# A nanobody against a bacterial B12-binding domain-containing protein

The target is a B12-binding domain-containing protein from bacteria.

Target sequence: MTTTERKIRVLLAKSDMDAHERGIRYIAQALREAGMEVIFIRYRIIDEVVPVALQEDVDVIGLSSYSPGLIYEMSRVKEMLQEQKVEDILLLAGGTIPGTMASRLIEMGVEGVFGAGSPVEDIMECIRTKVRKRSI

Starting nanobody, numbered sequentially along the chain: QVQLQESGGGLVQAGGSLRLSCAASGNISSIDRMGWYRQAPGKEREFVAGIVGSFTFYADSVKGRFTISRDNAKNTVYLQMNSLKPEDTAVYYCAAENFREMSEYWGQGTQVTVSS

Modelled complex:
Amino acid sequence: MTTTERKIRVLLAKSDMDAHERGIRYIAQALREAGMEVIFIRYRIIDEVVPVALQEDVDVIGLSSYSPGLIYEMSRVKEMLQEQKVEDILLLAGGTIPGTMASRLIEMGVEGVFGAGSPVEDIMECIRTKVRKRSI
Amino acid sequence: QVQLQESGGGLVQAGGSLRLSCAASGNISSIDRMGWYRQAPGKEREFVAGIVGSFTFYADSVKGRFTISRDNAKNTVYLQMNSLKPEDTAVYYCAAENFREMSEYWGQGTQVTVSS
């Protein structure tokens, strides 16, 4: 990878309520090996996520949260991005996600939903195909 | 590689104020986020306030009473605590994160005791 190519910058944000960190760290390493820059945070309140995304100028926010709060947290992320007039960040969701929640996330405009066991290759393909085309 | 030193704790009467300081040293260019946490006896450590760039965040229990701020020239983060209540009694910890290394750094803690 040359210094003249733009790396895709991914923020992986893990809810503090989700004790399982091994999976997200595996995903982070796989994305780095694929040539992406990865920023990782643990958040205790969702309002922490968008400021980090803006400070680090990311292309992607991947939100990993336990099931009951994920709809609220993603809607809060979208609201904060709208307040900052940012529309070109790709939103992804992961974790323990029931199918009805997955459908609701997609209806909200989340571009990829990845449950437990999703191959990392599916996450990479989603990122590579949808980053830079969000404005379409 | 990052060291954090809290100061400013102590005993204060309910309704009073304290200002905590957290001085960072070492590889400070690696610090992306700083914040304050607290732990009362027999309870889990809980988030109090955080700062990333120009953005500040507060737990609901302290919003309106506590203010986090940063002096970049001194590499120091402050927590101004006003209208203190006995339930604010805890050991207060400063924490810093490096987002790319996925690492956290913690201070030793400073005791805040609010008497009625």

Every structure and binding effect here is computed, and none is measured.

## The CDR loops and the target's I39–R42 strand

Problem: Do D32K, G53R and R100Y together make the nanobody a weaker binder of the target?

Solution: Yes, predicted binding is far weaker, and the complex cannot be modelled with confidence. In the starting design, binder R100 forms salt bridges with target E37 and E56, which tyrosine cannot do. Binder G53 hydrogen-bonds through its backbone to target Q55, and binder D32 sits near the like-charged target E56. Losing the salt bridges may matter, but no single substitution is isolated.

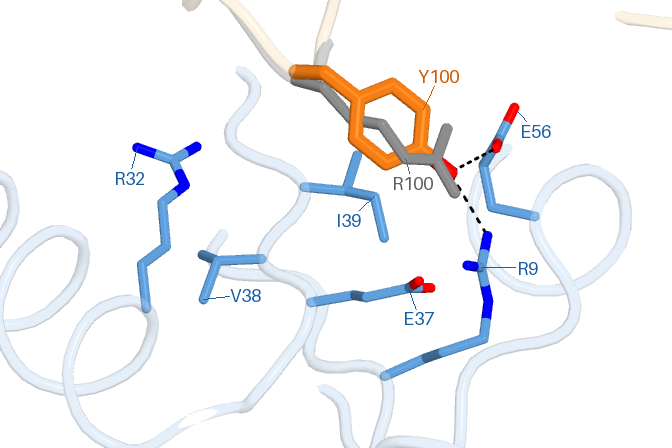
R100Y near target R9, R32, E37, I39 and E56, with the old side chain in gray, the new one in orange and target residues in blue. In every panel, a dashed line is a polar contact in that particular model; a bond that most other predictions lack is treated as absent in the text.

Problem: Do Y58L, F99L and R100Q undermine what the parent sequence already does well?

Solution: Yes, predicted binding drops sharply, with no reliable pose. Binder F99 lies against target I39, I41, V52 and E56, and its backbone hydrogen-bonds to that of target F40. Leucine offers this largely hydrophobic patch less surface, while glutamine removes the charge at binder position 100. Both look more consequential than changing binder Y58, which only grazes target I45.

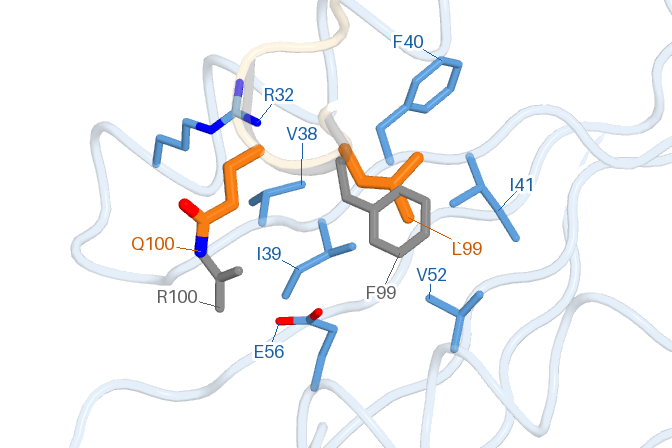
F99L and R100Q, overlaid on the parent pose, near target I39, F40, I41, V52 and E56.

Problem: Is a variant carrying G53R, F55Y and F99P expected to bind better or worse than the parent sequence?

Solution: Much worse, and its placement on the target is uncertain. Proline removes both the aromatic ring and the backbone NH at binder position 99, which could disrupt the pairing with target F40. The binder residues touching target Q55 and P51 change too, so proline's share is unknown.

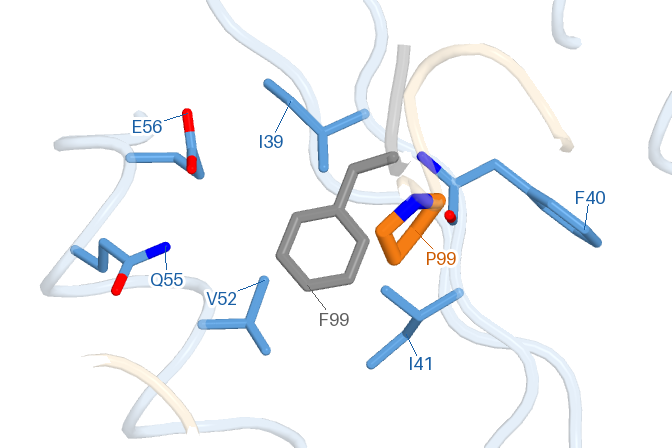
F99P, overlaid on the parent pose, near target I39, F40, I41 and V52.

## The target's P51–E56 helix and nearby charges

Problem: Should the V52F variant bind the target worse than the parent sequence?

Solution: No, it is predicted to bind far better. Valine at binder position 52 touches only the target's own V52, whereas phenylalanine also reaches target P51 and Q55. The broader ring probably covers more of the helix surface, outweighing the lost hydrogen bond between binder G53 and target Q55. V52F joins the parent sequence.

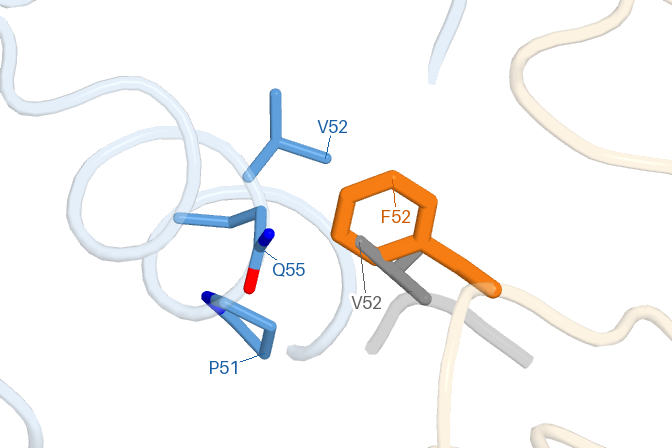
V52F beside target P51, V52 and Q55.

Problem: Do R100K and E104Y weaken binding to the target?

Solution: Yes, predicted binding is weaker. Lysine keeps the backbone hydrogen bond to target R32 but loses arginine's salt bridge with target E56 and its contact with target I39. At binder position 104, tyrosine only brushes target R42, where glutamate forms a salt bridge. Binder F99 gains contact with target E56, apparently too little to offset two lost ion pairs.

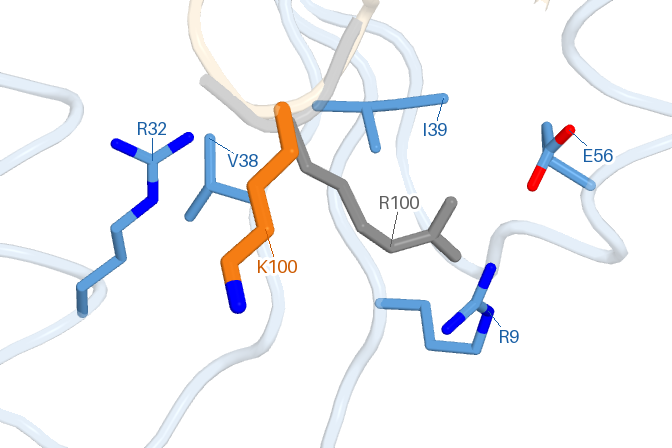
R100K near target R9, R32, I39 and E56.

Problem: Do G53E, F55Y and E101L undermine the parent sequence's fit to the target?

Solution: No, they build on it, and predicted binding improves. Binder E53 rests against target Q55, where glycine has no steady contact in the parent sequence. Binder Y55 keeps the ring contact with target P51, and position 101 has no lasting target contact before or after. The added packing is a plausible cause, but it is not tested alone. All three substitutions are carried forward.

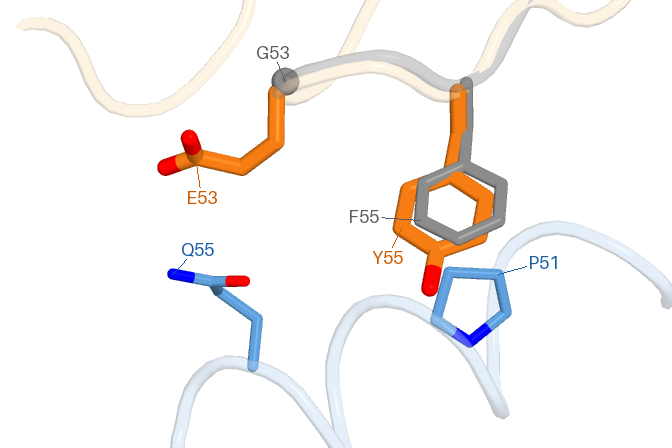
F55Y and G53E beside target P51 and Q55.

## The target's strand, the R44–I45 loop and flanking helices

Problem: Does the variant with R33L, Y58Q and F99L bind better or worse than the parent sequence?

Solution: Far worse by prediction, with no dependable pose. Binder R33 forms a salt bridge with target E48 and hydrogen-bonds to the backbone of target R42, and a leucine side chain can do neither. F99L again shrinks the residue covering target I39, I41 and V52, while Y58Q alters only a marginal contact with target I45. Either of the first two could explain the drop.

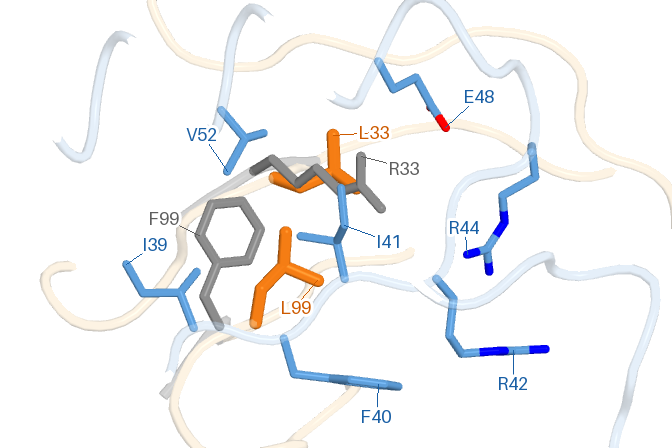
F99L and R33L, overlaid on the parent pose, near target I39, I41, R42, E48 and V52.

Problem: Should we expect F52I with M102D to bind worse than the parent sequence?

Solution: Yes, much worse, and the model finds no convincing complex. Isoleucine removes the ring lying on target V52 and Q55. Binder M102 nestles against target R25, A28 and F40, and a short, charged aspartate probably suits that nonpolar contact poorly, even with an arginine nearby. The two effects cannot be separated.

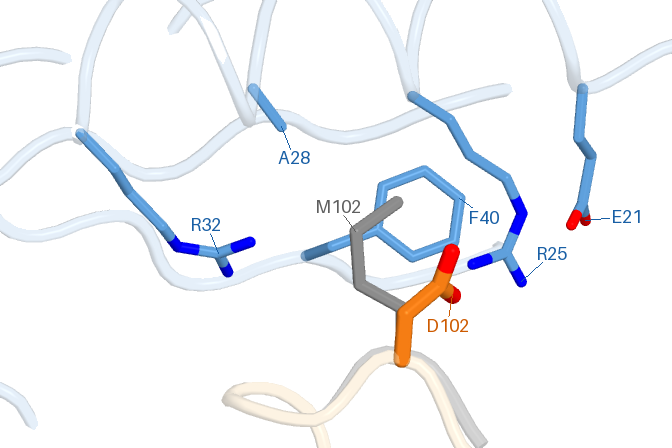
M102D, overlaid on the parent pose, near target R25, A28 and F40.

Problem: Do F57H, E97L and R100I make this nanobody a weaker binder?

Solution: Yes, far weaker in the prediction, which yields no trustworthy pose. Histidine puts a smaller, more polar ring where binder F57 meets target D47 and E48. E97L removes a negative charge near target R42 and R44, and R100I rules out the salt bridge with target E56. Any of these may contribute.

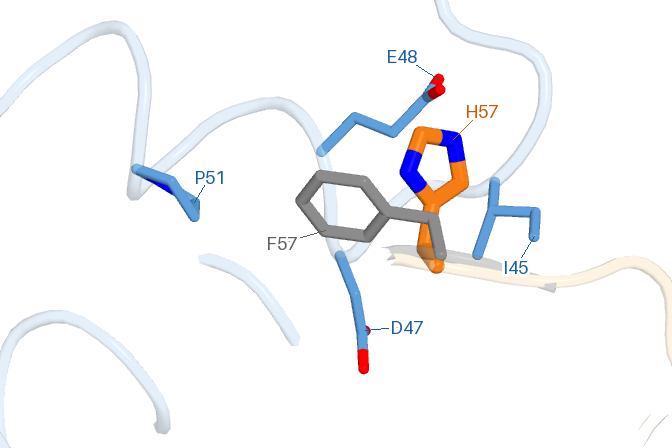
F57H, overlaid on the parent pose, near target I45, D47, E48 and P51.

## CDR2 rings and charged residues of CDR1 and CDR3

Problem: Do F52Y and Y58R undermine what the parent sequence does well?

Solution: Yes, predicted binding falls. Binder Y52 keeps the contacts with target V52 and Q55 and adds a hydrogen bond to target E56, while binder R58 grazes target I45 just as tyrosine does. These contacts do not explain the loss, though they show that an extra hydrogen bond is no guarantee of improvement.

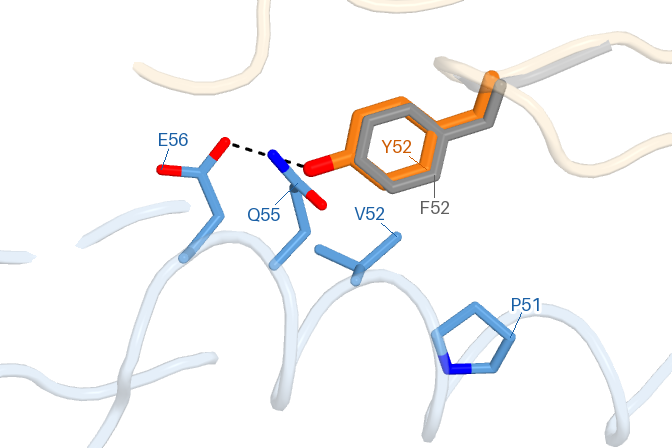
F52Y beside target P51, V52, Q55 and E56.

Problem: Is the R33S and R100G variant likely to bind better or worse than the parent sequence?

Solution: Far worse in the model, which cannot place it reliably. Both binder arginines are cut back, removing the side chains that pair with target E48 and E56. Glycine may also loosen CDR3. The result suggests that at least one of these arginines is important.

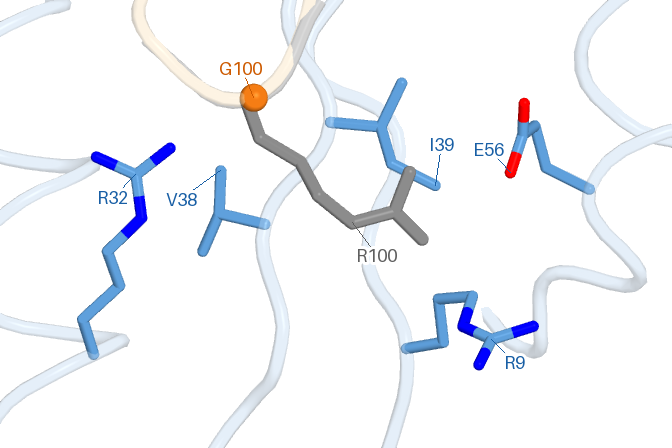
R100G, overlaid on the parent pose, near target R9, R32, I39 and E56.

Problem: Should F57W bind the target worse than the parent sequence?

Solution: Yes, it is predicted to bind worse. Binder F57 lies against target D47 and E48. Tryptophan keeps the E48 contact, reaches target P51 and trades packing on D47 for a hydrogen bond to its backbone. The larger ring may fit less comfortably, but the contacts give no clear reason.

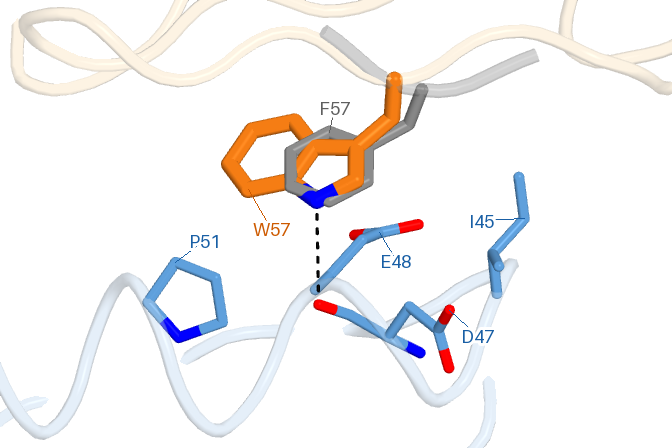
F57W beside target I45, D47, E48 and P51.

Problem: Does E97Q make the nanobody a weaker binder?

Solution: Yes, computed binding weakens. Binder E97 only skims target R42 and R44, and glutamine is similarly loose against target F40, I41 and R42. Elsewhere, binder Y37 loses its hydrogen bond to target R44, although binder R100 gains a salt bridge with target E37. A negative charge near the two target arginines probably helps even without close contact.

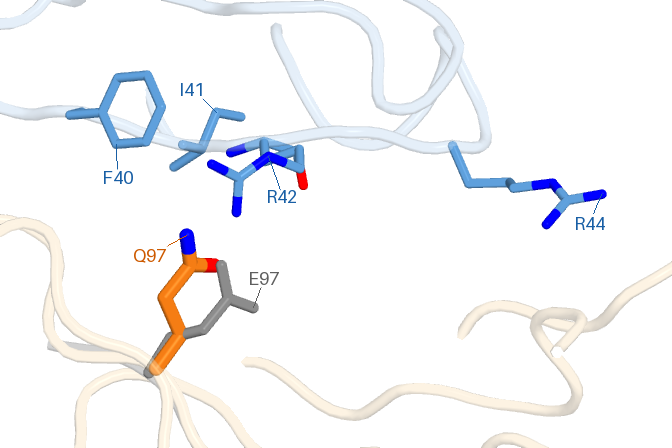
E97Q near target F40, I41, R42 and R44.

Problem: Does F52W undermine the parent sequence's hold on the target?

Solution: Yes, predicted binding drops steeply, and no credible pose remains. Binder F52 lies on target V52 and Q55, and tryptophan's double ring may be too bulky there. With valine also predicted to be much weaker, this site appears to favor a side chain of phenylalanine's size and shape.

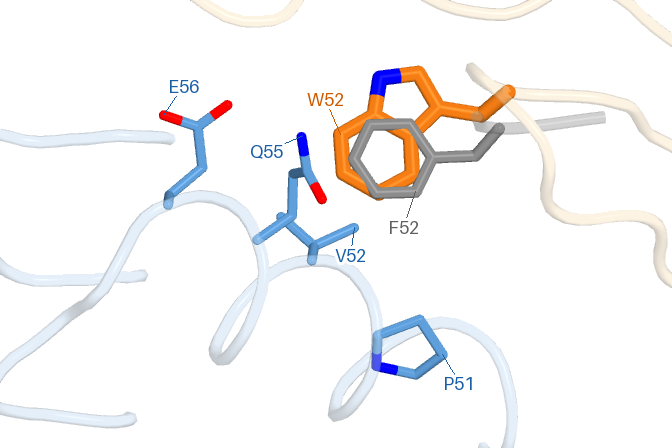
F52W beside target P51, V52, Q55 and E56.

## CDR3 along the target's strand

Problem: Does R100Y on its own bind better or worse than the parent sequence?

Solution: Much worse, according to the prediction. Tyrosine keeps the backbone hydrogen bond to target R32 and the contact with target I39. It also hydrogen-bonds to target R9 and E56 and removes the like-charge pairing with R9, but the E56 salt bridge is gone. Neutral hydrogen bonds seem a poor replacement for it. Since the lysine variant also loses that bridge, arginine's reach probably matters along with its charge.

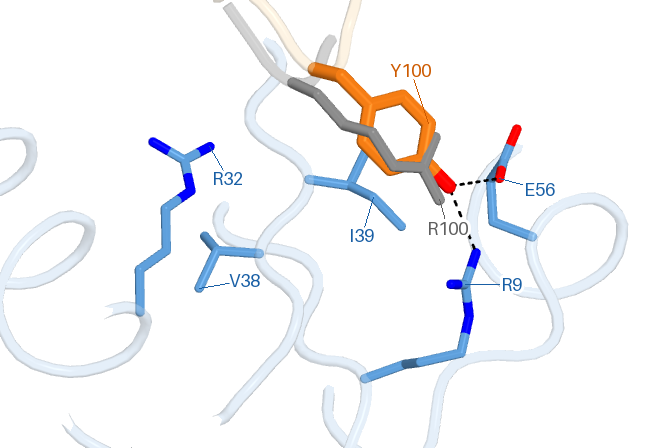
R100Y near target R9, R32, I39 and E56.

Problem: Should the variant with S54R and E97D bind worse than the parent sequence?

Solution: No, it is expected to bind better. Neither new residue touches the target steadily: binder position 54 stays clear, and aspartate gives up glutamate's faint contacts with target R42 and R44. Unlike glutamine, however, it keeps the negative charge. Binder F57 gains contact with target I45, but the cause of the improvement remains unclear. Both substitutions enter the parent sequence.

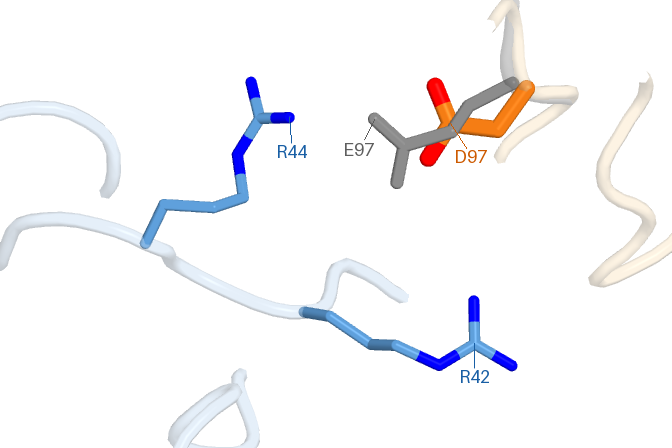
E97D near target R42 and R44.

Problem: Does F99I weaken binding to the target?

Solution: Yes, predicted binding is far weaker. Isoleucine keeps the backbone hydrogen bond with target F40 and the contacts with target I39 and I41, but it touches target E56 instead of target V52. Elsewhere, binder R33 gains contact with target I41, and binder E104 stops packing against target R42. Hydrophobicity alone seems insufficient, and the ring is probably needed to span strand and helix.

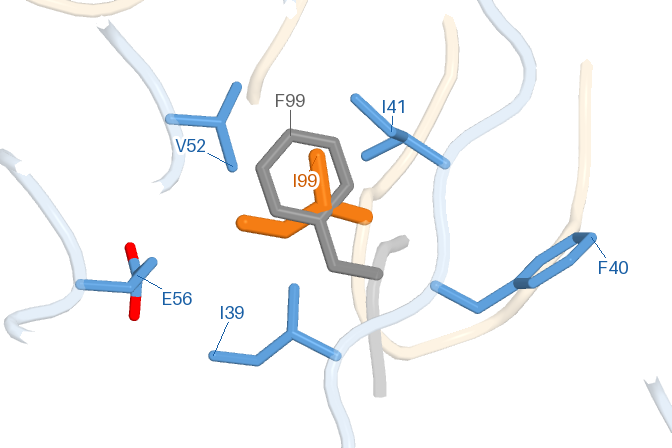
F99I beside target I39, F40, I41, V52 and E56.

Problem: Do R100Y and E104G undermine what the parent sequence does well?

Solution: Yes, predicted binding falls heavily, and the pose is unresolved. The substitutions remove the side chains that form salt bridges with target E56 and R42. R100Y is already very costly alone, so the added effect of E104G is uncertain.

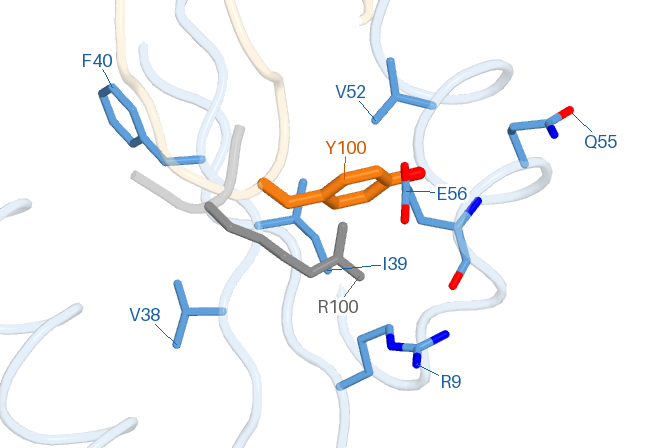
R100Y, overlaid on the parent pose, near target R9, I39 and E56.

## The whole interface

The best design overall carries V52F, G53E, S54R, F55Y, E97D and E101L. It is predicted to bind far better than the starting nanobody, and its interface is modelled with confidence.

Final sequence: QVQLQESGGGLVQAGGSLRLSCAASGNISSIDRMGWYRQAPGKEREFVAGIFERYTFYADSVKGRFTISRDNAKNTVYLQMNSLKPEDTAVYYCAADNFRLMSEYWGQGTQVTVSS

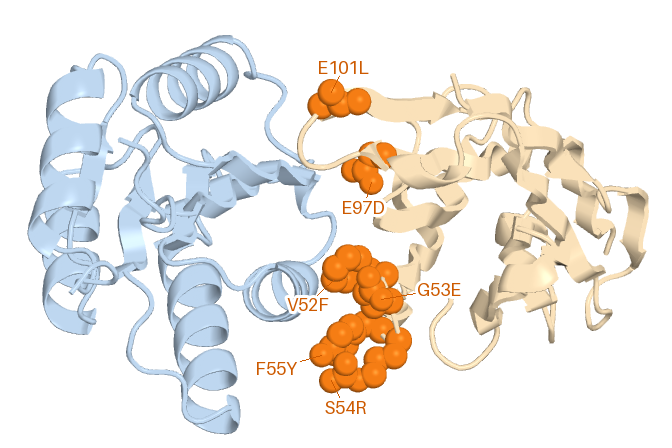
The final complex, with the target in pale blue, the binder in pale orange and side chains that differ from the start as orange spheres.

The predictions favor phenylalanine at two binder positions: 52, on target V52 and Q55, and 99, spanning target I39, I41 and V52 while its backbone pairs with target F40. Phenylalanine is also preferred to tryptophan at binder position 57, along target I45, D47, E48 and P51. Binder E53 and Y55 cover more of the helix, and binder M102 lies on target R25, A28 and F40, though none of these three is tested alone.

Around this packing, the predictions favor complementary charges. Arginine at binder position 100, paired with target E56, has the clearest support, and an acidic residue at position 97 also appears useful. Binder R33 pairs with target E48 and binder E104 with target R42, and both look worth keeping, although they are changed only alongside other residues. Framework Y37 and F47 of the binder contact target R44 and are never varied.

The models argue against tryptophan at binder positions 52 and 57, against shrinking the rings at 52 and 99, and against trading a salt bridge for neutral hydrogen bonds.